Engineer: The target is the N-terminal domain-containing propionate catabolism activator, a response regulator from Streptococcus sobrinus, possibly just one domain of it: MMPTVKVLGIAPYRELQQSMSEVSKQFPDIEIDTCLANLDSAKEIVKSVSPHQYDAILSRGGTADLIKDMINIPVIDVSISL

The starting antibody Fv is: VH: QVQLVQSGAEVKKPGSSVKVSCKASGGSISDYPISWVRQAPGQGLEWMGWILGKFVLINYAQKFQGRVIITADESSNTAYMELNSLKSEDTAVYYCAKHESDDDGSPLLKDDTHLAIWGQGTMVTVSS VL: DIVLTQTPLSLPVSLGDQASISCRSSQSLLDDDGDNNLHWYLQKPGQSPKLLIYKASNRASGVPDRFSGSGSGTDFTLKISRVEAEDLGVYFCSQNLRGSPYTFGAGTKLELK

Backbone model:
Amino acid sequence: MMPTVKVLGIAPYRELQQSMSEVSKQFPDIEIDTCLANLDSAKEIVKSVSPHQYDAILSRGGTADLIKDMINIPVIDVSISL
Amino acid sequence: QVQLVQSGAEVKKPGSSVKVSCKASGGSISDYPISWVRQAPGQGLEWMGWILGKFVLINYAQKFQGRVIITADESSNTAYMELNSLKSEDTAVYYCAKHESDDDGSPLLKDDTHLAIWGQGTMVTVSS
Amino acid sequence: DIVLTQTPLSLPVSLGDQASISCRSSQSLLDDDGDNNLHWYLQKPGQSPKLLIYKASNRASGVPDRFSGSGSGTDFTLKISRVEAEDLGVYFCSQNLRGSPYTFGAGTKLELK
């Protein structure tokens, strides 16, 4: 039995949200929930996340910087890696 | 109390698409997660995915990833499930269901994910 | 995916009997908050499923107290103390550990002898 890695993808626009959602097709051990959020919505989402629901957050640029201090799980800034 | 009313039965040909609607009464559909679950004739229940419309927060079951599109429209208070590239195996009753939290008025992203309120179901028949 | 195994698949009863339905999970359903993420639904013929029990043992609103749920971890039981005609149908267990993905047991048909 292999553990599933649960990831929240916070995307500022629909094309990125779609790309994040499609990652799960390539990686059966990774489950990705995606949302469409601006900076204010991203803060609200992070405050609403159960501490045990996700193993990591994918986020972009300024949103990633903003939310890193709000949560105890890794925030991965996709702007740097892409 | 929230009620979910779904669109009517559909007959489709293989290779086509279907879009089922789920209209909420009582409260905004964007304020709580909605799941889609299907049941083939004489079979059990199969979860397809969910959406929290407020954030366009979406999870698709891996089996349906790439074929299913789940959306919510706040102005019509309606959620939608679209299934593409239909096959005879997709013949089923399709249900929408509202998630419920233990805490009234609490954020809906918590681990409370039981399906408390169900729509009446929409029969989709895929045949030549 | 977490597999839920229900037994029996068919449960013939007389009205007034006690009924007991088992659901066994391939993994523990106990989460970090101490909740068991196992739920029970009843589907009557021609109807949508209706929630009976959530988080193993909590009755949903309007569910009679003759229904009770118990168990923890991997083994769960739904009991009906005195079966009534309105209780006939198919019972499903379901899990949603960590919020997704949902899986369902194959169902147990409660039917008259």
């Amino acid at each position: 039995m292999m553990p599933t890695v649960k990831v929240l993808g916070i995307a500022p626009y629909r094309e990125l949200q779609q790309s994040m959602s499609e990652v799960s097709k390539q990686f059966p051990d990774i489950e990705i929930d995606t949302c469409l959020a601006n900076l204010d919505s991203a803060k609200e989402i992070v405050k609403s996340v159960s501490p045990h629901q996700y193993d990591a957050i994918l986020s972009r640029g300024g949103t990633a910087d903003l939310i890193k201090d709000m949560i105890n799980i890794p925030v991965i800034d996709v702007s740097i890696s892409l | 109390q929230v009620q979910l009313v779904q669109s009517g039965a559909e007959v489709k040909k293989p290779g086509s698409s279907v879009k089922v609607s789920c209209k909420a009464s009582g409260g905004s559909i964007s304020d709580y997660p909605i799941s889609w679950v299907r049941q083939a004739p004489g079979q059990g229940l199969e979860w397809m995915g969910w959406i929290l419309g407020k954030f366009v927060l979406i999870n698709y079951a891996q089996k349906f990833q790439g074929r299913v599109i789940i959306t919510a429209d706040e102005s019509s208070n309606t959620a939608y499930m679209e299934l593409n590239s239909l096959k005879s195996e997709d013949t089923a009753v399709y249900y929408c269901a509202k998630h419920e939290s233990d805490d009234d008025g609490s954020p809906l992203l918590k681990d409370d994910t039981h399906l408390a309120i169900w729509g009446q179901g929409t029969m989709v028949t895929v045949s030549s | 995916d977490i597999v839920l195994t229900q037994t029996p698949l068919s449960l013939p009863v007389s009205l007034g009997d006690q009924a007991s339905i088992s659901c066994r999970s391939s993994q523990s359903l106990l989460d970090d908050d101490g909740d068991n993420n196992l739920h029970w639904y009843l589907q009557k013929p021609g109807q949508s499923p209706k929630l009976l029990i959530y988080k193993a043992s909590n009755r949903a609103s309007g569910v009679p107290d003759r229904f009770s749920g118990s168990g923890s971890g991997t083994d769960f039981t739904l009991k009906i103390s005195r079966v009534e005609a309105e209780d006939l149908g198919v019972y499903f267990c379901s899990q949603n550990l960590r919020g997704s993905p949902y899986t369902f047991g194959a169902g147990t048909k409660l039917e008259l002898k």

How does it sit?

Analyst: Every structure and outcome here is computed, with nothing measured experimentally. H: and L: mark the antibody's heavy and light chains, each numbered sequentially; target residues have no prefix.

In CDR-H2, H:Phe55 and H:Ile58 pair backbone to backbone with Leu36 and Thr34 on a target strand, while H:Leu57 rests against Asp33 and Cys35. On a nearby helix, H:Phe55 covers Ser41, Glu44 and Ile45, and H:Lys54 forms a salt bridge with Glu44. From CDR-H3, H:Pro107 and H:Leu109 meet Ser48. In CDR-L3, L:Arg98 lies against Lys6, hydrogen-bonds to the His52 backbone and pairs with Asp55.

Engineer: What do H:p.Val56Asn, H:p.Leu109Ser and L:p.Arg98Tyr do together?

Analyst: They are predicted to weaken binding greatly. Polar groups replace hydrophobic ones that touched Leu36, Ile45 and Ser48, and the charge facing Asp55 disappears. No reliable pose emerges, so the new contacts are unknown.

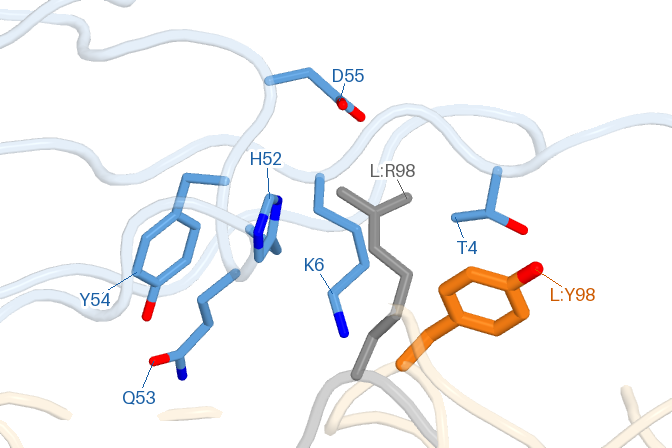
L:p.Arg98Tyr overlaid on the earlier pose near Lys6, His52 and Asp55, with the old side chain gray, the new orange and target residues blue. These views use one predicted model apiece and draw its polar contacts as dashes; the text counts only contacts that most of the models share.

Engineer: And L:p.Arg98Tyr alone?

Analyst: It also comes out far behind in the prediction, with no dependable placement. Neutral tyrosine presumably cannot replace a positive charge beside Asp55. The starting design remains the current lead.

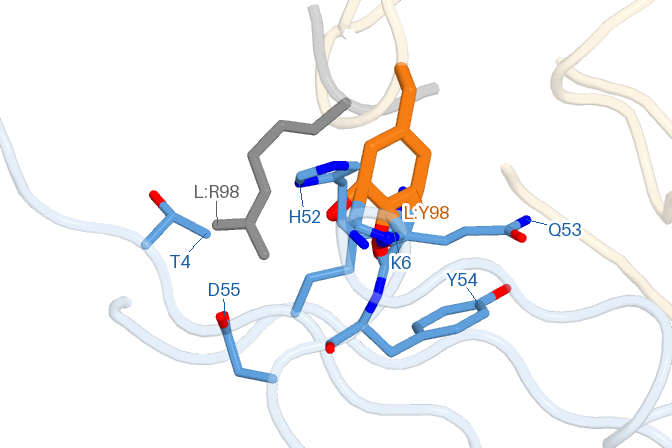
L:p.Arg98Tyr beside Lys6, His52 and Asp55.

Engineer: What about H:p.Ile58Leu, H:p.Pro107Tyr and H:p.His114Phe?

Analyst: This design is predicted to bind more tightly and becomes the current lead. Where proline met only Ser48, H:Tyr107 spreads from Lys47 to Pro51, across the helix end. H:Leu58 keeps the Thr34 backbone bond, and position H:114 still makes no lasting contact. H:Leu108 and H:Leu109 gain backbone bonds to Ser48, while L:Asp32 loses its hold on His52. The broad ring plausibly helps, but its contribution is not isolated.

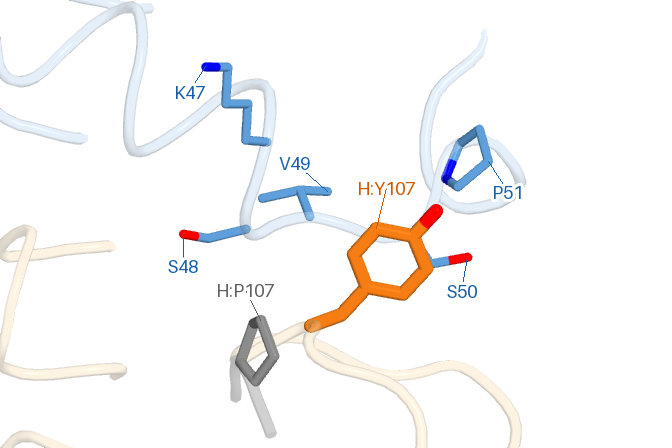
H:p.Pro107Tyr along Lys47 to Pro51.

Engineer: How does H:p.Phe55Glu fare?

Analyst: The modelled interaction gets much weaker. Phenylalanine covered Glu44, Ile45 and Ser48 and bonded to the Leu36 backbone; glutamate only grazes Cys35 and Leu36. The H:Lys54 salt bridge goes too. An acid probably suits neither hydrophobic Ile45 nor negative Glu44.

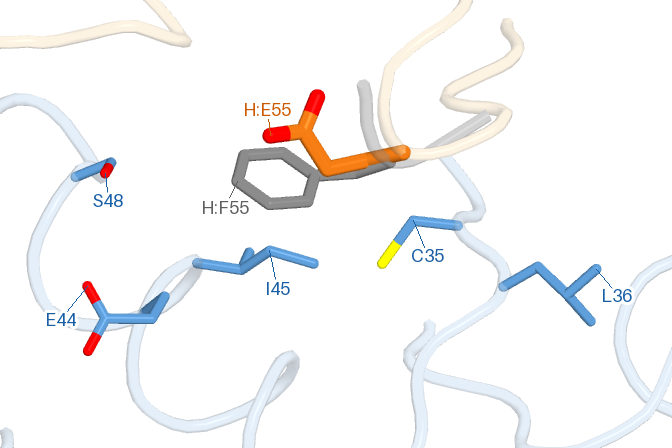
H:p.Phe55Glu near Leu36, Glu44 and Ile45.

Engineer: And L:p.Asp32Ser, L:p.Arg98Asn and L:p.Ser100Glu?

Analyst: That design is far inferior by the score. L:Asn98 keeps a backbone bond to Lys6 but loses Asp55, His52 and Gln53. L:Ser100 hydrogen-bonded to Lys6 and Glu31, whereas glutamate puts a like charge beside Glu31, probably repelling it. Position L:32 gives up only a faint touch on His52.

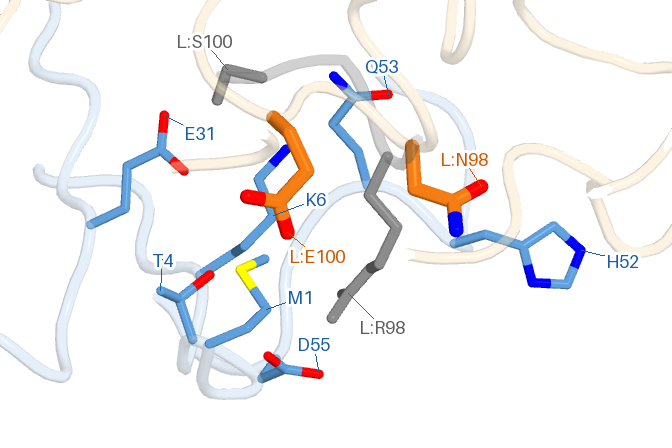
L:p.Arg98Asn and L:p.Ser100Glu near Lys6, Glu31 and Asp55.

Engineer: What happens with H:p.Tyr107Leu and L:p.Arg98Pro?

Analyst: They are predicted to weaken binding sharply, and the pose becomes uncertain. Both the ring over the helix end and the charge at Asp55 are removed, so either could be responsible.

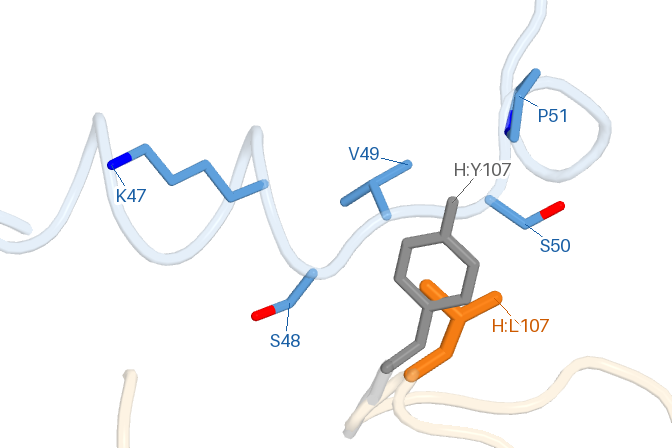
H:p.Tyr107Leu beside Lys47 to Pro51.

Engineer: And H:p.Phe55Asp, H:p.Leu58Ser and L:p.Arg98His?

Analyst: They come out far behind in the prediction, without a trustworthy pose. An acid replaces the ring beside Glu44, the residue pairing with Thr34 shrinks, and mostly neutral histidine replaces the partner of Asp55. Their effects cannot be separated.

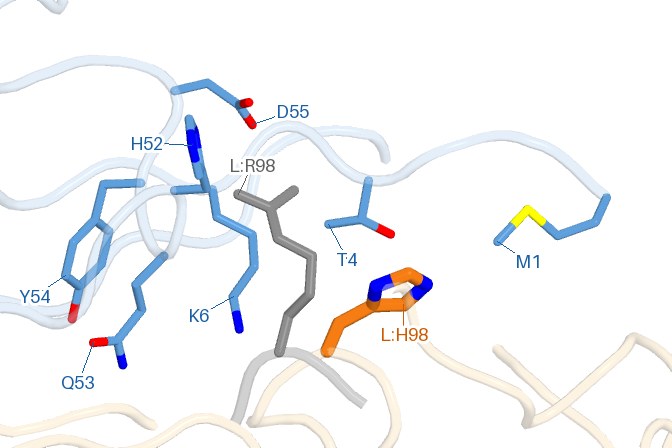
L:p.Arg98His near Lys6, His52 and Asp55.

Engineer: What does H:p.Leu109Ile do?

Analyst: It is predicted to strengthen binding and joins the current lead. The backbone bonds to Ser48 and Ser50 persist, while side-chain packing shifts from Val49, Gln53 and Tyr54 to Ser48 and Val49. H:Leu108 loses packing on Ser48, and H:Asp111 its bond to Ser50. The contacts do not explain the gain; perhaps beta-branching favors the extended backbone.

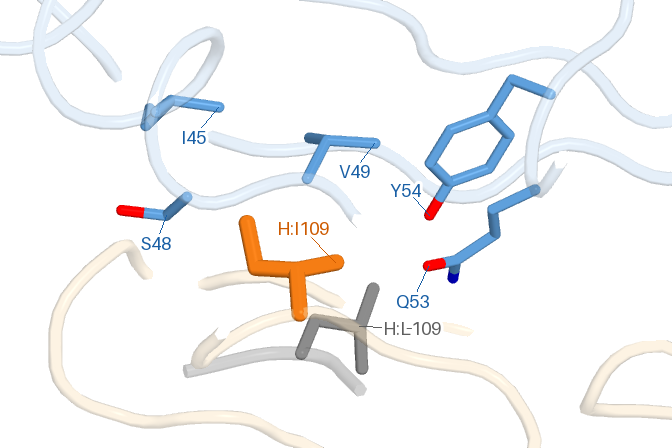
H:p.Leu109Ile among Ser48, Val49, Gln53 and Tyr54.

Engineer: How about H:p.Leu57Ala, H:p.Lys110Arg and L:p.Ser100Asp?

Analyst: This design is predicted to bind far more weakly and cannot be placed reliably. Alanine offers less surface to Asp33 and Cys35, and aspartate may repel Glu31, formerly the serine's partner. H:Lys110 only skimmed Ser50 and Gln53.

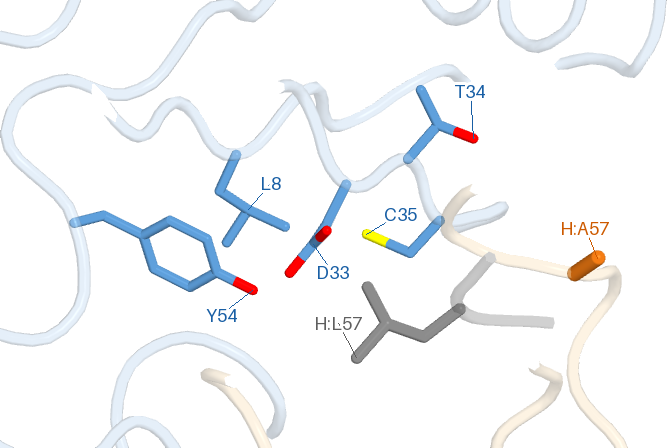
H:p.Leu57Ala overlaid on the earlier pose near Leu8, Asp33 and Cys35.

Engineer: And L:p.Arg98Lys?

Analyst: Predicted binding is about unchanged, so the current lead keeps arginine. Lysine retains the backbone bond to Lys6 and reaches the Thr4 backbone, but drops His52, Gln53 and the Asp55 salt bridge. This suggests that a long, positive side chain matters more than that particular bridge.

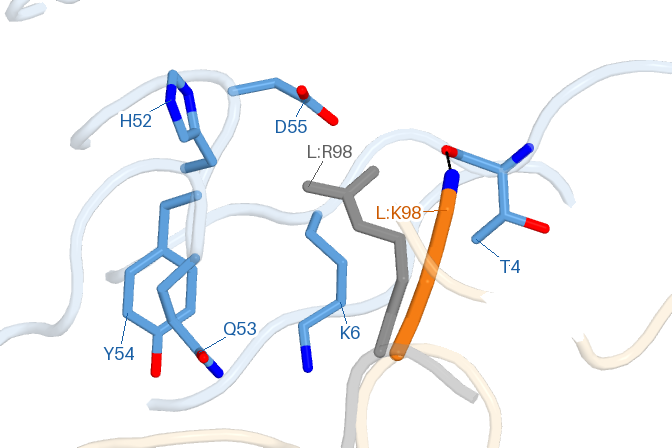
L:p.Arg98Lys near Thr4, Lys6 and Asp55.

Engineer: What of H:p.Leu58Phe with H:p.Ile109Val?

Analyst: They come out roughly level in the prediction and are not kept. Both positions preserve their backbone bonds. H:Phe58 adds packing against Gln17 and Ser21, and H:Val109 touches Val49, Gln53 and Tyr54 instead of Ser48 and Val49. Lost contacts from H:Gln62 and H:Asp111 may offset the additions.

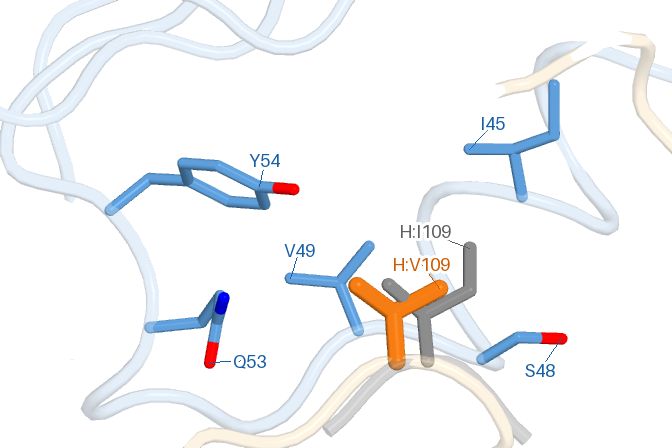
H:p.Ile109Val among Ser48, Val49, Gln53 and Tyr54.

Engineer: And H:p.Pro33Lys with L:p.Asn37Ile?

Analyst: The modelled interaction gets stronger, and both enter the current lead. Neither position, in CDR-H1 and CDR-L1 respectively, steadily touches the target before or after. L:Arg98 trades its bonds to the His52 and Gln53 backbones for that of Thr4, and H:Gln62 releases Ser24. These contacts leave the gain unexplained, though an effect on loop shape is possible.

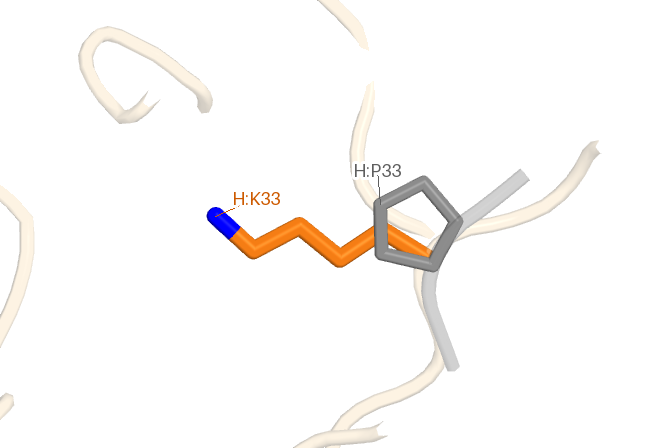
H:p.Pro33Lys, with no target residue close enough to show.

Engineer: What follows from H:p.Phe55Val, H:p.Asn59Pro and H:p.Tyr107Ile?

Analyst: The design is far inferior by the score, and its pose is unresolved. Smaller side chains replace the rings over Ile45 and the helix end. Proline cannot reproduce asparagine's hydrogen bond to Asp33 and might distort CDR-H2.

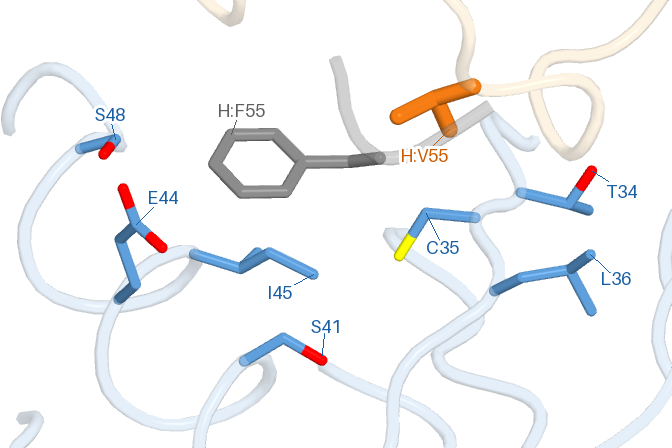
H:p.Phe55Val overlaid on the earlier pose near Leu36, Glu44 and Ile45.

Engineer: And H:p.Phe55Asp, H:p.Leu57Val and H:p.Tyr107Phe?

Analyst: Together they are predicted to weaken binding greatly. H:Val57 still meets Cys35, and H:Phe107 matches tyrosine's contacts. H:Asp55 keeps Leu36 and Ile45 but leaves Glu44, which also loses its bridge to H:Lys54. The H:Ile109 backbone bond to Ser48 disappears as well. The acid is the likeliest cause, given the earlier glutamate result, but it is not isolated here.

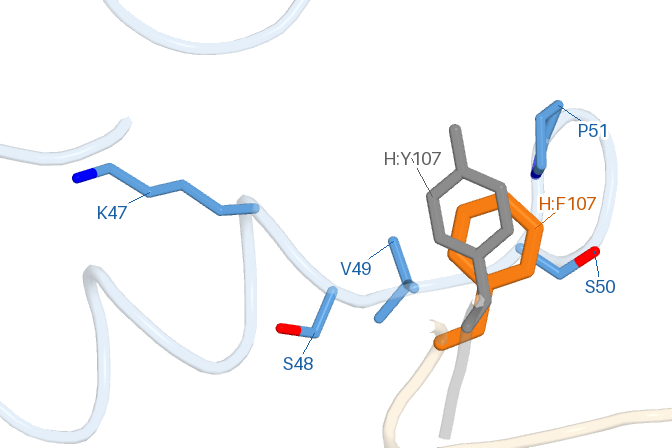
H:p.Tyr107Phe along Lys47 to Pro51.

Engineer: How does H:p.Leu57Gln do?

Analyst: It falls far behind in the prediction, with no credible placement. Leucine lay against Cys35. Glutamine is similar in size, so the probable cost is burying a polar amide on a nonpolar patch.

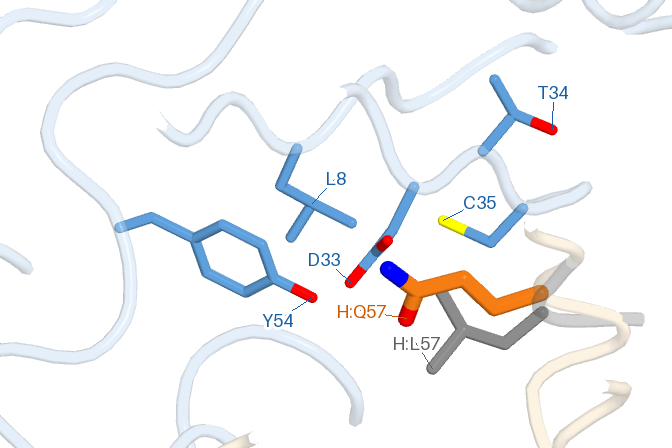
H:p.Leu57Gln overlaid on the earlier pose near Leu8, Cys35 and Tyr54.

Engineer: What about H:p.Val56His with H:p.Leu57Ala?

Analyst: The modelled interaction gets much weaker. H:His56 keeps valine's contacts with Gln17 and Leu36, but H:Ala57 scarcely reaches Thr34 and Cys35. CDR-H3 also loses backbone bonds from H:Ile109 to Ser50 and from H:Lys110 to Gln53. Alanine may leave a gap where leucine sat.

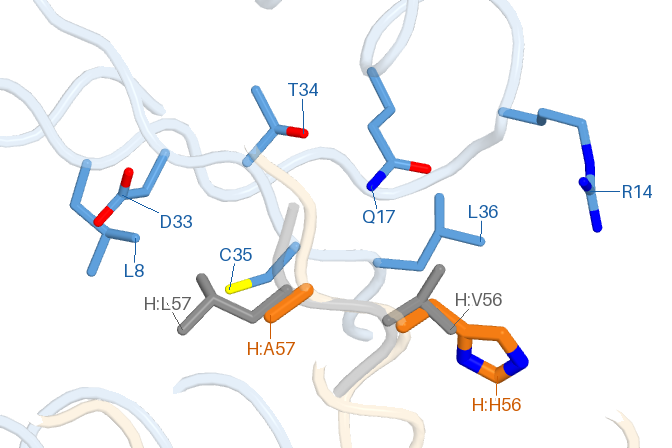
H:p.Val56His and H:p.Leu57Ala near Gln17, Cys35 and Leu36.

Engineer: And H:p.Leu57Trp with H:p.Leu58Phe?

Analyst: This design is predicted to bind more weakly. Tryptophan extends beyond Cys35 to Leu8, Ile45, Val49 and Tyr54, hydrogen-bonding to the last, and H:Phe58 again adds Gln17 and Ser21. However, H:Ile109 loses its Ser48 and Val49 contacts, suggesting that the bulky ring crowds out CDR-H3.

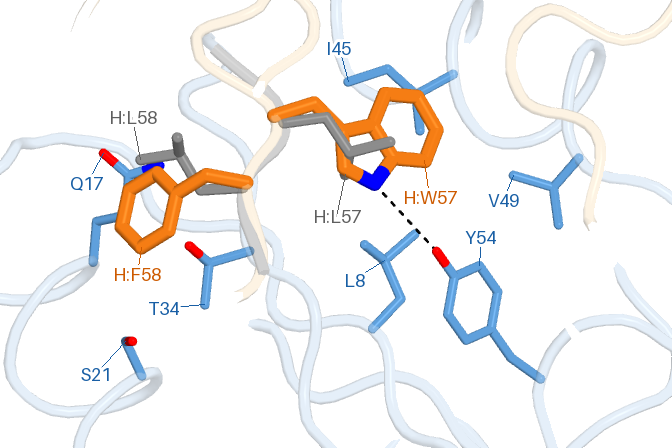
H:p.Leu57Trp and H:p.Leu58Phe among Leu8, Gln17, Ser21, Val49 and Tyr54.

Engineer: What do H:p.Leu57Asn and L:p.Ser100Ala give?

Analyst: A design far inferior by the score, with no settled pose. L:Ser100 only brushed Lys6 and Glu31 in the current lead, so placing a polar side chain at Cys35 seems the likelier cause.

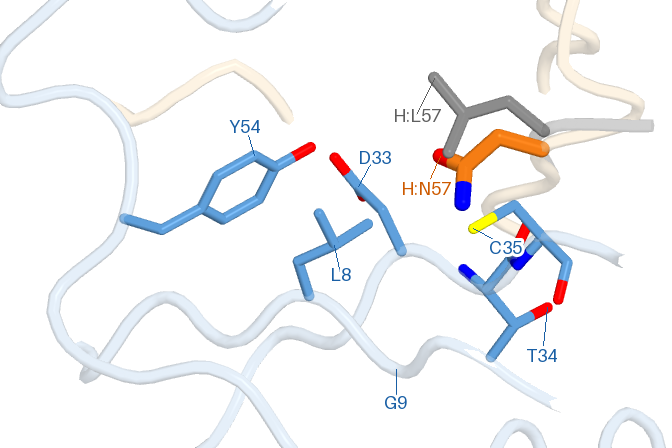
H:p.Leu57Asn overlaid on the earlier pose near Leu8, Cys35 and Tyr54.

Engineer: Which design is best overall?

Analyst: The one carrying H:p.Pro33Lys, H:p.Ile58Leu, H:p.Pro107Tyr, H:p.Leu109Ile, H:p.His114Phe and L:p.Asn37Ile. Its interface is confidently modelled, and it comes out far ahead of the start in the prediction: VH: QVQLVQSGAEVKKPGSSVKVSCKASGGSISDYKISWVRQAPGQGLEWMGWILGKFVLLNYAQKFQGRVIITADESSNTAYMELNSLKSEDTAVYYCAKHESDDDGSYLIKDDTFLAIWGQGTMVTVSS VL: DIVLTQTPLSLPVSLGDQASISCRSSQSLLDDDGDNILHWYLQKPGQSPKLLIYKASNRASGVPDRFSGSGSGTDFTLKISRVEAEDLGVYFCSQNLRGSPYTFGAGTKLELK

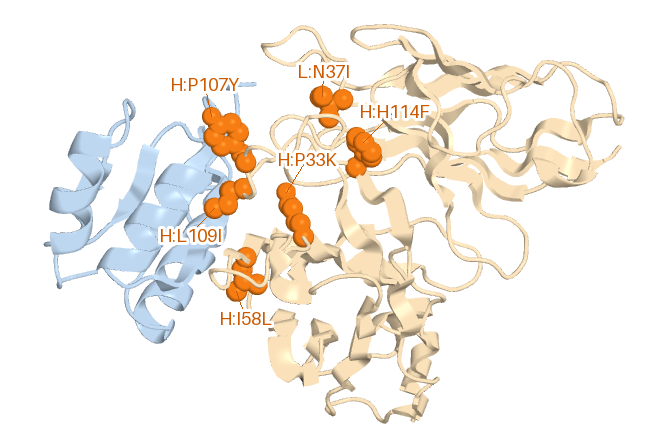
The final complex, with the target pale blue, the binder pale orange and side chains that differ from the start as orange spheres.

Engineer: What does this target want from a binder?

Analyst: The predictions favor backbone pairing from CDR-H2 to Thr34 and Leu36, and from CDR-H3 to Ser48 and Ser50, supported by well-fitted hydrophobic side chains. That means phenylalanine at H:55 over Ile45, leucine at H:57 against Cys35, isoleucine at H:109 against Val49, and probably an aromatic ring at H:107. They also favor arginine or lysine at L:98, and every lead retains H:Lys54 opposite Glu44. Position H:58 appears to accept several hydrophobic residues.

They disfavor an acid at H:55 and probably at L:100, neutral replacements at L:98, and polar side chains at H:57. Very small or bulky residues at H:57 also look unfavorable, though they appear only alongside other substitutions. Extra contacts seem to help little when they displace those of a neighboring loop.